# Designing a minibinder against a plasmid maintenance system killer protein

Our target was a plasmid maintenance system killer protein.

Target sequence: MKVILSDKLKKSIGEDYRHLNKKAGQYSRVFKRRINEIKSMANCGDYLRYGLGNPHLLDGDFEGHLGVNISSNYRLIVRLCTSDYSPESLAACDKVIIEGVVDYHGKRSWIIP

Starting minibinder: GIKIYIVNEGVGYSEKSIKMAEKIALKAARKFEKEHGVKVQIIIFLQDDGAVVLIRDAKTKRVKERFSIPLKLN

The predicted pose of the binder on its target:
């Protein structure tokens, strides 16, 4: 599957993850692991069903995104490049944009970018 | 043979442990091919607490099974 870092995320950590350790600290390895796992899968439907880190559809302000576990409180936010979230559309979706990492404890707040 | 993709990010399993995981995954994949009459591929995700195996259809790339293999880091 094609995985793109958002422009804001790229500016924050670099395309080569040069500044990832400063931003994510101990979670840097899990961050990269999740991205490599997404890259290895063929489509969003398979990732949502079989992916590691409990990938799940989000609602509200994050509608059209997946939340994926980085830690107990931290979630990788993944935008789905698809027009809708039917099983057929998810199975056809082979491109995602990584937006960053959110802390779900209390109010949702961005850790990365 | 059955194609195996190994996905690893900084997990330090020995070559022997990785080969054992591959052998177990191959056995499961061959059984699946025989039972369902399809060709499959294997993806192995290396994690801190073992390996997670996906078996997928080789043509459609759709995942058919997921299971875990306990592995020790040594």
């Amino acid at each position: 599957m094609k995985v793109i870092l958002s422009d804001k995320l790229k500016k924050s950590i670099g395309e080569d993850y040069r500044h990832l350790n400063k931003k994510a600290g101990q979670y840097s390895r899990v961050f990269k692991r999740r991205i490599n796992e997404i890259k290895s899968m063929a489509n969003c439907g398979d990732y949502l069903r079989y992916g590691l880190g409990n990938p799940h559809l989000l609602d509200g302000d994050f509608e059209g995104h997946l939340g994926v576990n980085i830690s107990s409180n931290y979630r990788l936010i993944v935008r789905l490049c698809t027009s809708d979230y039917s099983p057929e559309s998810l199975a056809a979706c082979d491109k995602v944009i990584i937006e960053g990492v959110v802390d779900y404890h209390g109010k949702r707040s961005w850790i990365i970018p | 043979g059955i194609k195996i993709y190994i996905v690893n990010e900084g997990v330090g399993y020995s070559e022997k442990s990785i080969k054992m995981a591959e052998k177990i995954a191959l056995k499961a994949a061959r059984k699946f091919e025989k039972e369902h009459g399809v060709k499959v591929q294997i993806i192995i995700f290396l994690q801190d607490d073992g390996a997670v195996v996906l078996i997928r259809d080789a043509k459609t790339k759709r995942v058919k099974e997921r299971f875990s293999i306990p592995l020790k880091l040594n």

Every structure and every effect on binding described here came from computational prediction, and none was measured.

## The loops along the interface

The first mutant, D48Y, was predicted to be tolerated, with no real gain or loss. Asp48, in a binder loop, had formed a salt bridge with the target's Arg33, and the tyrosine rested against that arginine instead. Elsewhere, binder Glu9 let go of target Lys32 and Arg33, binder Asn8 engaged target Arg33 and Glu37, and binder Leu54 reached target Tyr50. These changes may have cancelled out. The starting design remained the reference, meaning the best design so far, on which each mutant was built and against which it was judged.

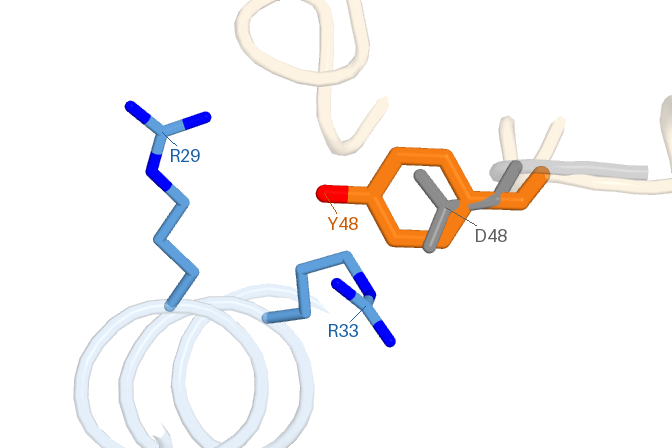
D48Y beside target Arg29 and Arg33, with the old side chain in gray, the new one in orange and the target's residues in blue. Here and below, any dashes link polar atoms that lie close in one sampled model; the text goes by what most predictions agree on, which may be fewer bonds.

Next came R62F, which was a better predicted binder. The loop arginine had only grazed the target's Asn43 and Asp46. Phenylalanine brushed the same pair and also Ala91, while binder Arg66 lost its hydrogen bond to the backbone of target Gly51. Such light contacts did not explain the gain. R62F was carried forward into the new reference.

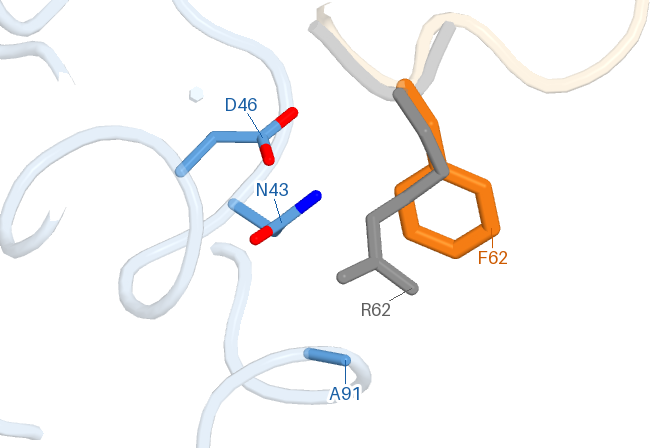
R62F with target Asn43, Asp46 and Ala91.

For E9Y, the predicted effect was negative. From its binder loop, Glu9 had lain against target Lys32 and Arg33, making a salt bridge to the lysine and a hydrogen bond to target Asn36. Tyrosine still touched both basic residues and hydrogen-bonded to Lys32, but the salt bridge and the link to Asn36 were gone. A neutral ring was probably a poor exchange for a carboxylate beside this positive patch.

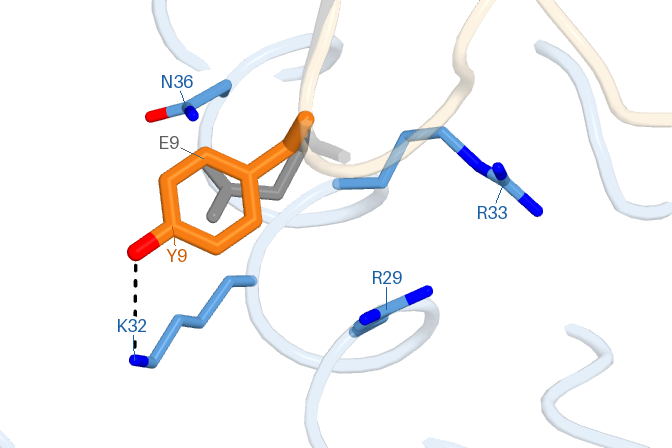
E9Y among target Arg29, Lys32, Arg33 and Asn36.

## The sheet face and its neighbouring loops

V52A, in the binder's third strand, was expected to help. Valine had sat against the target's Leu52, which the smaller alanine hardly reached. Meanwhile the binder's first loop changed its contacts: Asn8 and Val11 settled against target Arg33, Asn8 hydrogen-bonded to target Glu37, and Glu9 withdrew from target Lys32 and Arg33. The benefit may have come from that rearrangement, since the alanine itself added no contact. V52A joined R62F in the reference.

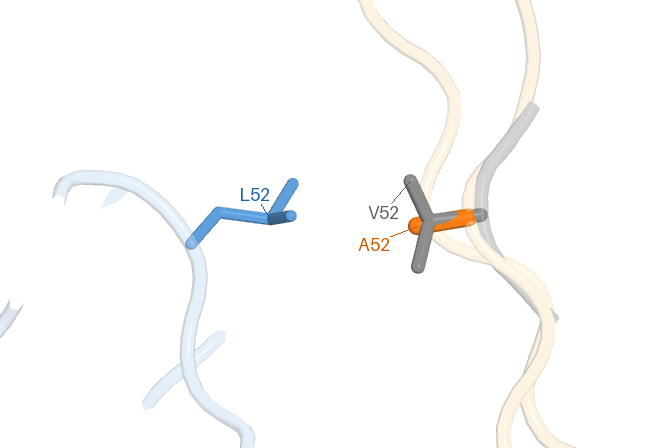
V52A opposite target Leu52.

The combination of N8Q, F45N and Q47T gave a far poorer predicted binder, one that could not be placed reliably on the target. In the reference, Phe45 on the binder's second strand had covered target Glu37, Met41 and Leu52. Binder Gln47 had also touched that leucine, and binder Asn8 had held target Arg33 and Glu37. Putting a small amide on a largely nonpolar patch was a plausible cause, but the three substitutions could not be separated.

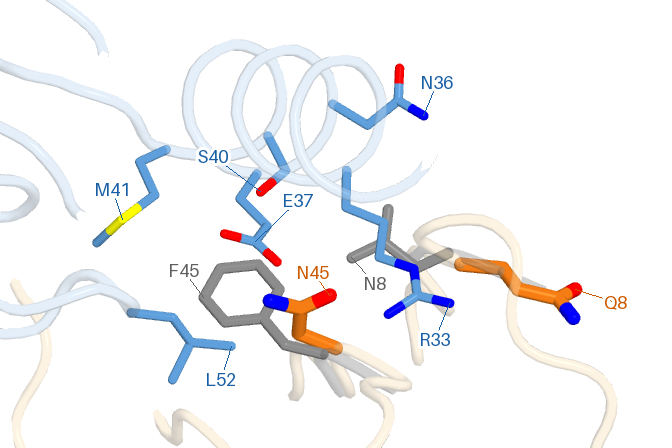
F45N and N8Q laid onto the reference pose, with target Arg33, Asn36, Glu37, Ser40, Met41 and Leu52.

With E9K, predicted binding was much weaker. By this stage binder Glu9 had no lasting contact with the target, and the lysine found none either. The only interaction lost was a hydrogen bond from binder Arg66 to the backbone of target Tyr50, so the contacts explained little. Charge acts at a distance, however, and a preference for an acid near the target's basic residues would fit both this result and E9Y.

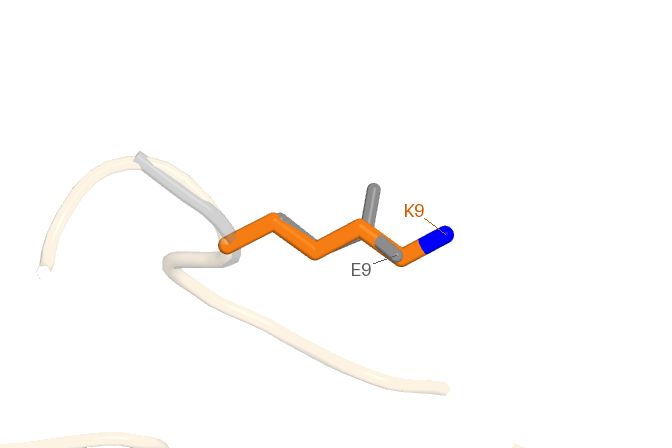
E9K in its binder loop, with no target residue close enough to be drawn.

F45M left predicted binding about where it was. Methionine lay against the same target residues as the phenylalanine had: Glu37, Met41 and Leu52. This suggested that the patch did not require an aromatic ring, and that a flexible hydrophobic side chain of similar reach could cover it. The reference kept Phe45.

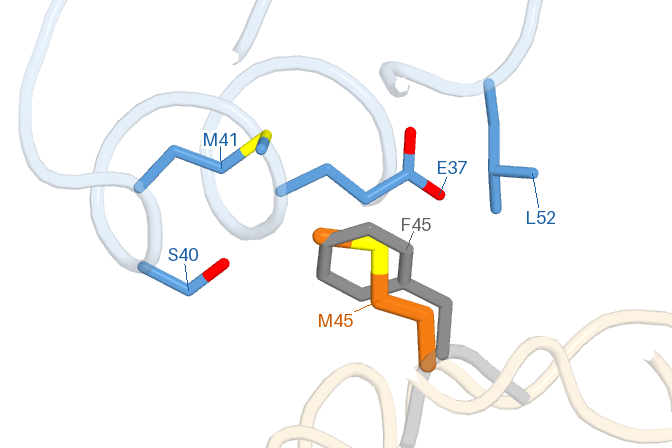
F45M facing target Glu37, Ser40, Met41 and Leu52.

## The flanks at target Tyr50 and Arg33

Together, L54M, V63L and R66A were predicted to be severely damaging. Leu54, on the binder's third strand, had touched target Met41. Binder Val63, in a loop, had nestled against target Asp46 and Tyr50, with a backbone hydrogen bond to the aspartate. Arg66, on the binder's fourth strand, had leaned on that tyrosine and hydrogen-bonded to its backbone. The mutant had no dependable bound arrangement, so we could not tell whether the longer side chains crowded the site or the arginine was missed.

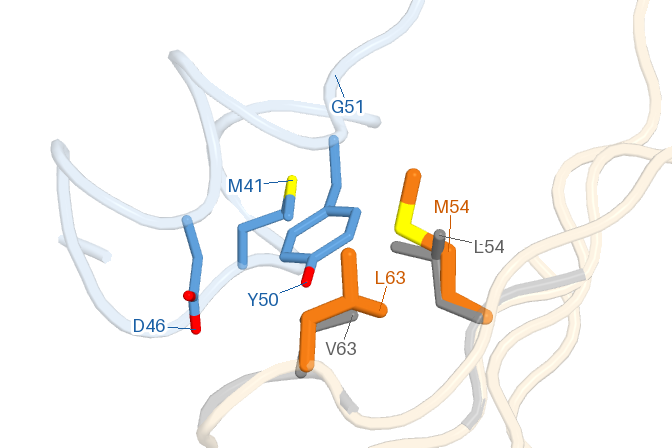
V63L and L54M superimposed on the reference pose, near target Met41, Asp46, Tyr50 and Gly51.

Back in the binder's first loop, V11K was expected to hurt badly. Valine had rested against target Arg33. Lysine kept that contact but brought its own positive charge close to the arginine. Repulsion was the likely explanation, and it agreed with E9K, which had put a lysine into the same loop.

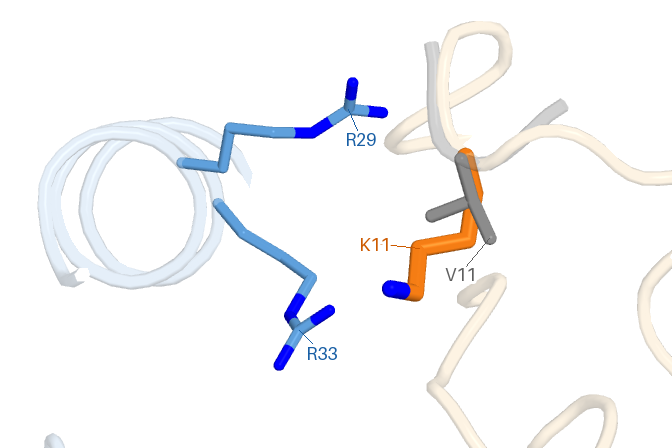
V11K next to target Arg29 and Arg33.

The predicted effect of V63N was strongly negative. Binder Val63 had supplied a backbone hydrogen bond to target Asp46 and a nonpolar surface against Asp46 and Tyr50, and with asparagine the binder's placement became uncertain. Because asparagine can in principle make the same backbone bond, the side chain seemed to matter. A polar amide may have been costly to bury beside the tyrosine ring.

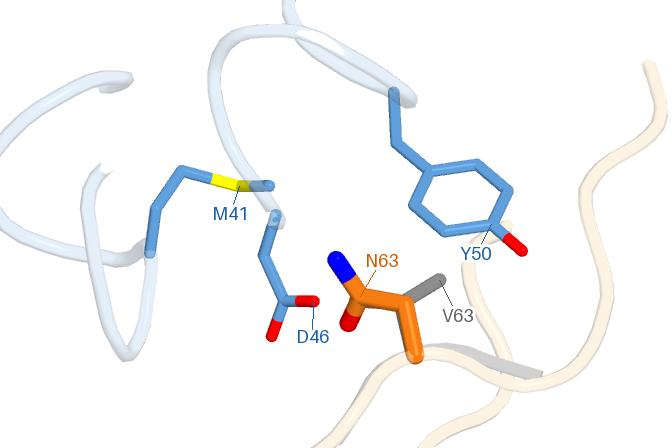
V63N with target Met41, Asp46 and Tyr50.

Q47I also produced a much poorer predicted binder. The loop glutamine had touched target Leu52, so a hydrophobic replacement might have looked like a natural match. Yet no trustworthy complex emerged, and the contacts offered no explanation. Perhaps a side chain branched so close to the backbone did not suit the loop, or the charged target residues nearby called for something polar.

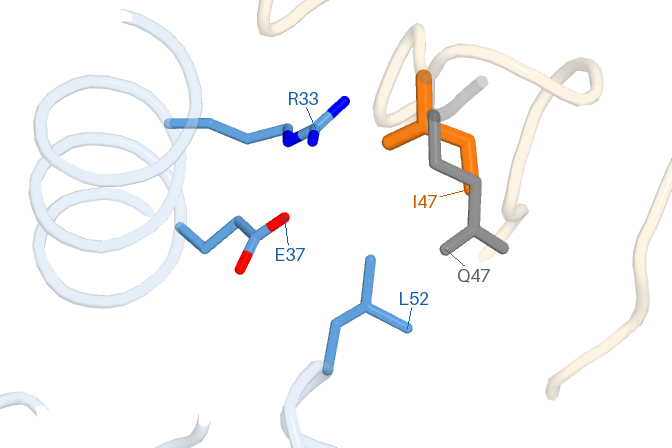
Q47I near target Arg33, Glu37 and Leu52.

When N8D, V63A and R66K were combined, predicted binding became far weaker. Binder Ala63 and Lys66 preserved their predecessors' contacts with target Asp46 and Tyr50. Binder Asp8, however, lost the asparagine's hold on target Arg33 and Glu37, and its neighbours Val7 and Val11 came away too. New contacts from binder Glu9 to target Asn36 and from binder Leu54 to target Tyr50 did not compensate. Repulsion between Asp8 and Glu37 may have dislodged the loop, although N8D was never tested alone.

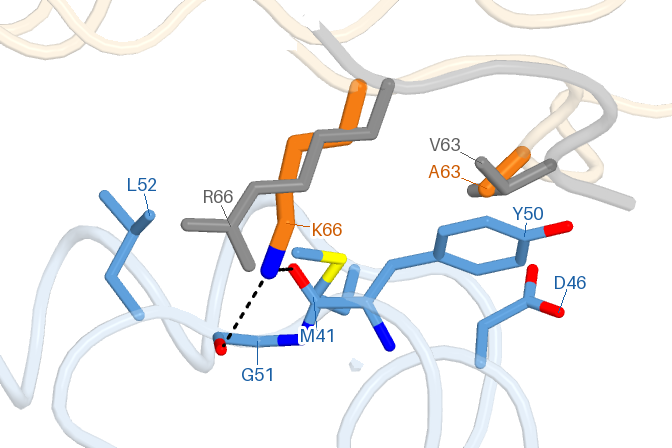
V63A and R66K with target Met41, Asp46, Tyr50, Gly51 and Leu52.

## The second strand and the loop beyond it

The mutant carrying A29G, Q47D and A52V was predicted to be advantageous. Binder Asp47 kept the glutamine's contact with target Leu52 and added salt bridges to target Arg33 and Arg34, despite sitting near the like charge of target Glu37. A52V undid the earlier V52A and restored fuller contact with that leucine. Position 29, in the binder's helix, had no steady contact before or after. Binder Asn8 also gained a hydrogen bond to target Asn36, while binder Arg66 lost its bond to the backbone of target Tyr50.

The salt bridges were an attractive explanation, but no mutant isolated them. All three substitutions were carried into the reference, alongside R62F.

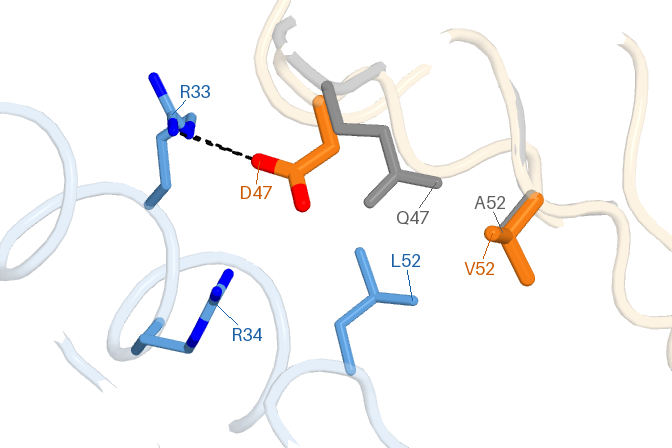
Q47D and A52V with target Arg33, Arg34 and Leu52.

Against this reference, F45V, D47Q and I55V had a large negative predicted effect, and the binder's position on the target was left unresolved. Valine offered less reach than binder Phe45 toward target Met41 and Leu52, and glutamine lacked the charge that had paired with target Arg33 and Arg34. Either loss could have mattered. Binder Ile55 had no persistent target contact, though an effect through the fold remained possible.

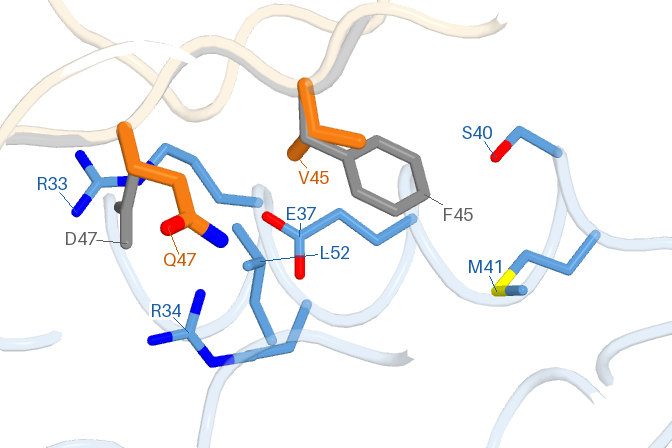
F45V and D47Q mapped onto the reference pose, with target Arg33, Arg34, Glu37, Ser40, Met41 and Leu52.

F45S, D47H and R66D were likewise expected to hurt greatly. No convincing bound model was obtained, so we could reason only from what had been removed: the binder's hydrophobic cover over target Met41 and Leu52, its carboxylate beside the target's arginine pair, and its long side chain against target Tyr50. Several parts of the interface had probably suffered at once.

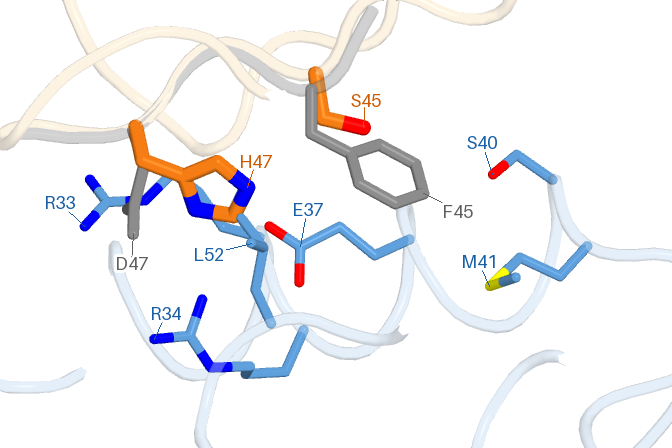
D47H and F45S laid onto the reference pose, with target Arg33, Arg34, Glu37, Ser40, Met41 and Leu52.

F45Y, L46I and D47E made a far poorer predicted binder, again without a well-defined placement. Each substitution was chemically modest. Tyrosine added a hydroxyl to binder Phe45, glutamate lengthened binder Asp47 by a carbon, and isoleucine replaced a strand leucine that had only skimmed target Arg33. The result suggested that precise shape mattered somewhere in this segment, since keeping the ring and the charge was not enough.

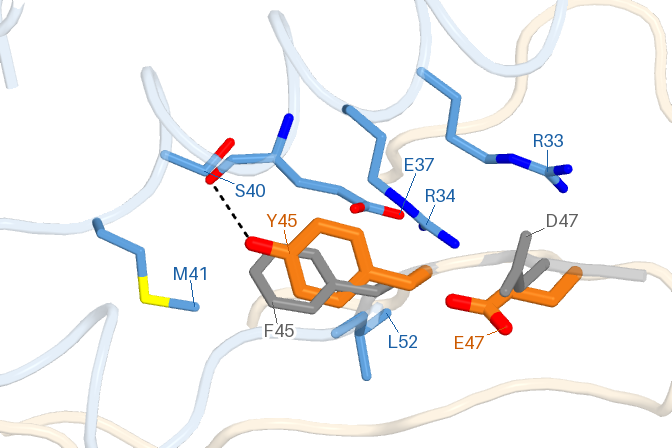
F45Y and D47E facing target Arg33, Arg34, Glu37, Ser40, Met41 and Leu52.

The set of N8L, F45E and D48M was predicted to be highly damaging, and it left the geometry of the complex in doubt. Leucine could not reproduce binder Asn8's side-chain hydrogen bonding near target Asn36 and Glu37, and methionine could not form binder Asp48's salt bridge to target Arg33. Glutamate at binder position 45 would have put a charge on the nonpolar patch, beside target Glu37. The earlier tolerance of D48Y pointed toward the other two substitutions, though only indirectly.

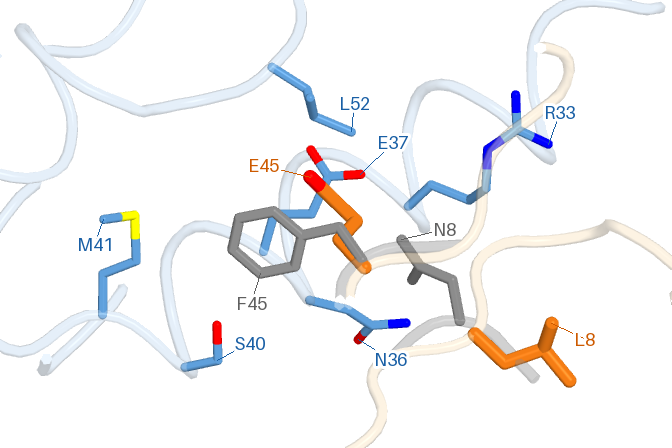
F45E and N8L superimposed on the reference pose, with target Arg33, Asn36, Glu37, Ser40, Met41 and Leu52.

## The whole interface

The best design overall was the reference that emerged from A29G, Q47D and A52V. With valine back at position 52, it differed from the start by A29G, Q47D and R62F, and it was a far better predicted binder, with a confidently modelled interface.

Final sequence: GIKIYIVNEGVGYSEKSIKMAEKIALKAGRKFEKEHGVKVQIIIFLDDDGAVVLIRDAKTKFVKERFSIPLKLN

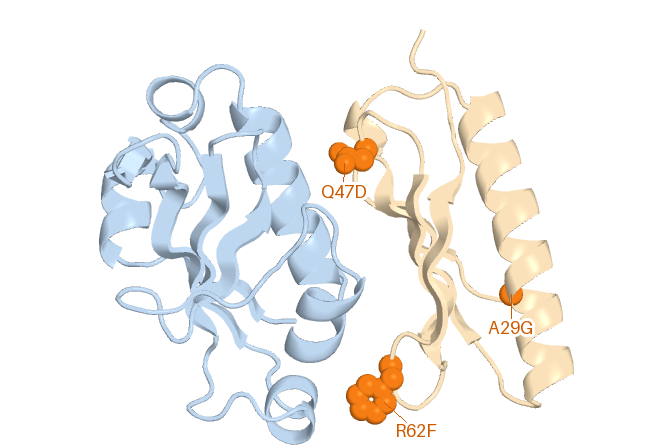
The final complex, with the target in pale blue, the binder in pale orange and the side chains that differ from the start as orange spheres.

So what did this target want from a binder? The predictions favored a hydrophobic sheet face over target Met41 and Leu52, supplied by binder Phe45, Val52 and Leu54. Position 45 accepted phenylalanine or methionine, whereas smaller or more polar residues appeared only in combinations with much weaker predicted binding. Position 52 worked as valine or alanine in different backgrounds.

Beside target Arg33 and Arg34, the predictions favored a design with aspartates at binder positions 47 and 48, although the latter had tolerated tyrosine. In and beside the binder's first loop, they favored neutral, hydrogen-bonding Asn8 at target Asn36 and Glu37, with nonpolar Val7 and Val11 and acidic Glu9 around it. Elsewhere, the preferred design kept compact Val63 against target Asp46 and Tyr50, Arg66 along that tyrosine, and Arg56, which was never varied, bonded to the backbone of target Ser40. Binder Phe62 was favored for reasons that stayed unclear.

The clearest things to avoid in the binder, according to the predictions, were lysine at position 9 or 11, tyrosine at 9, isoleucine at 47 and asparagine at 63.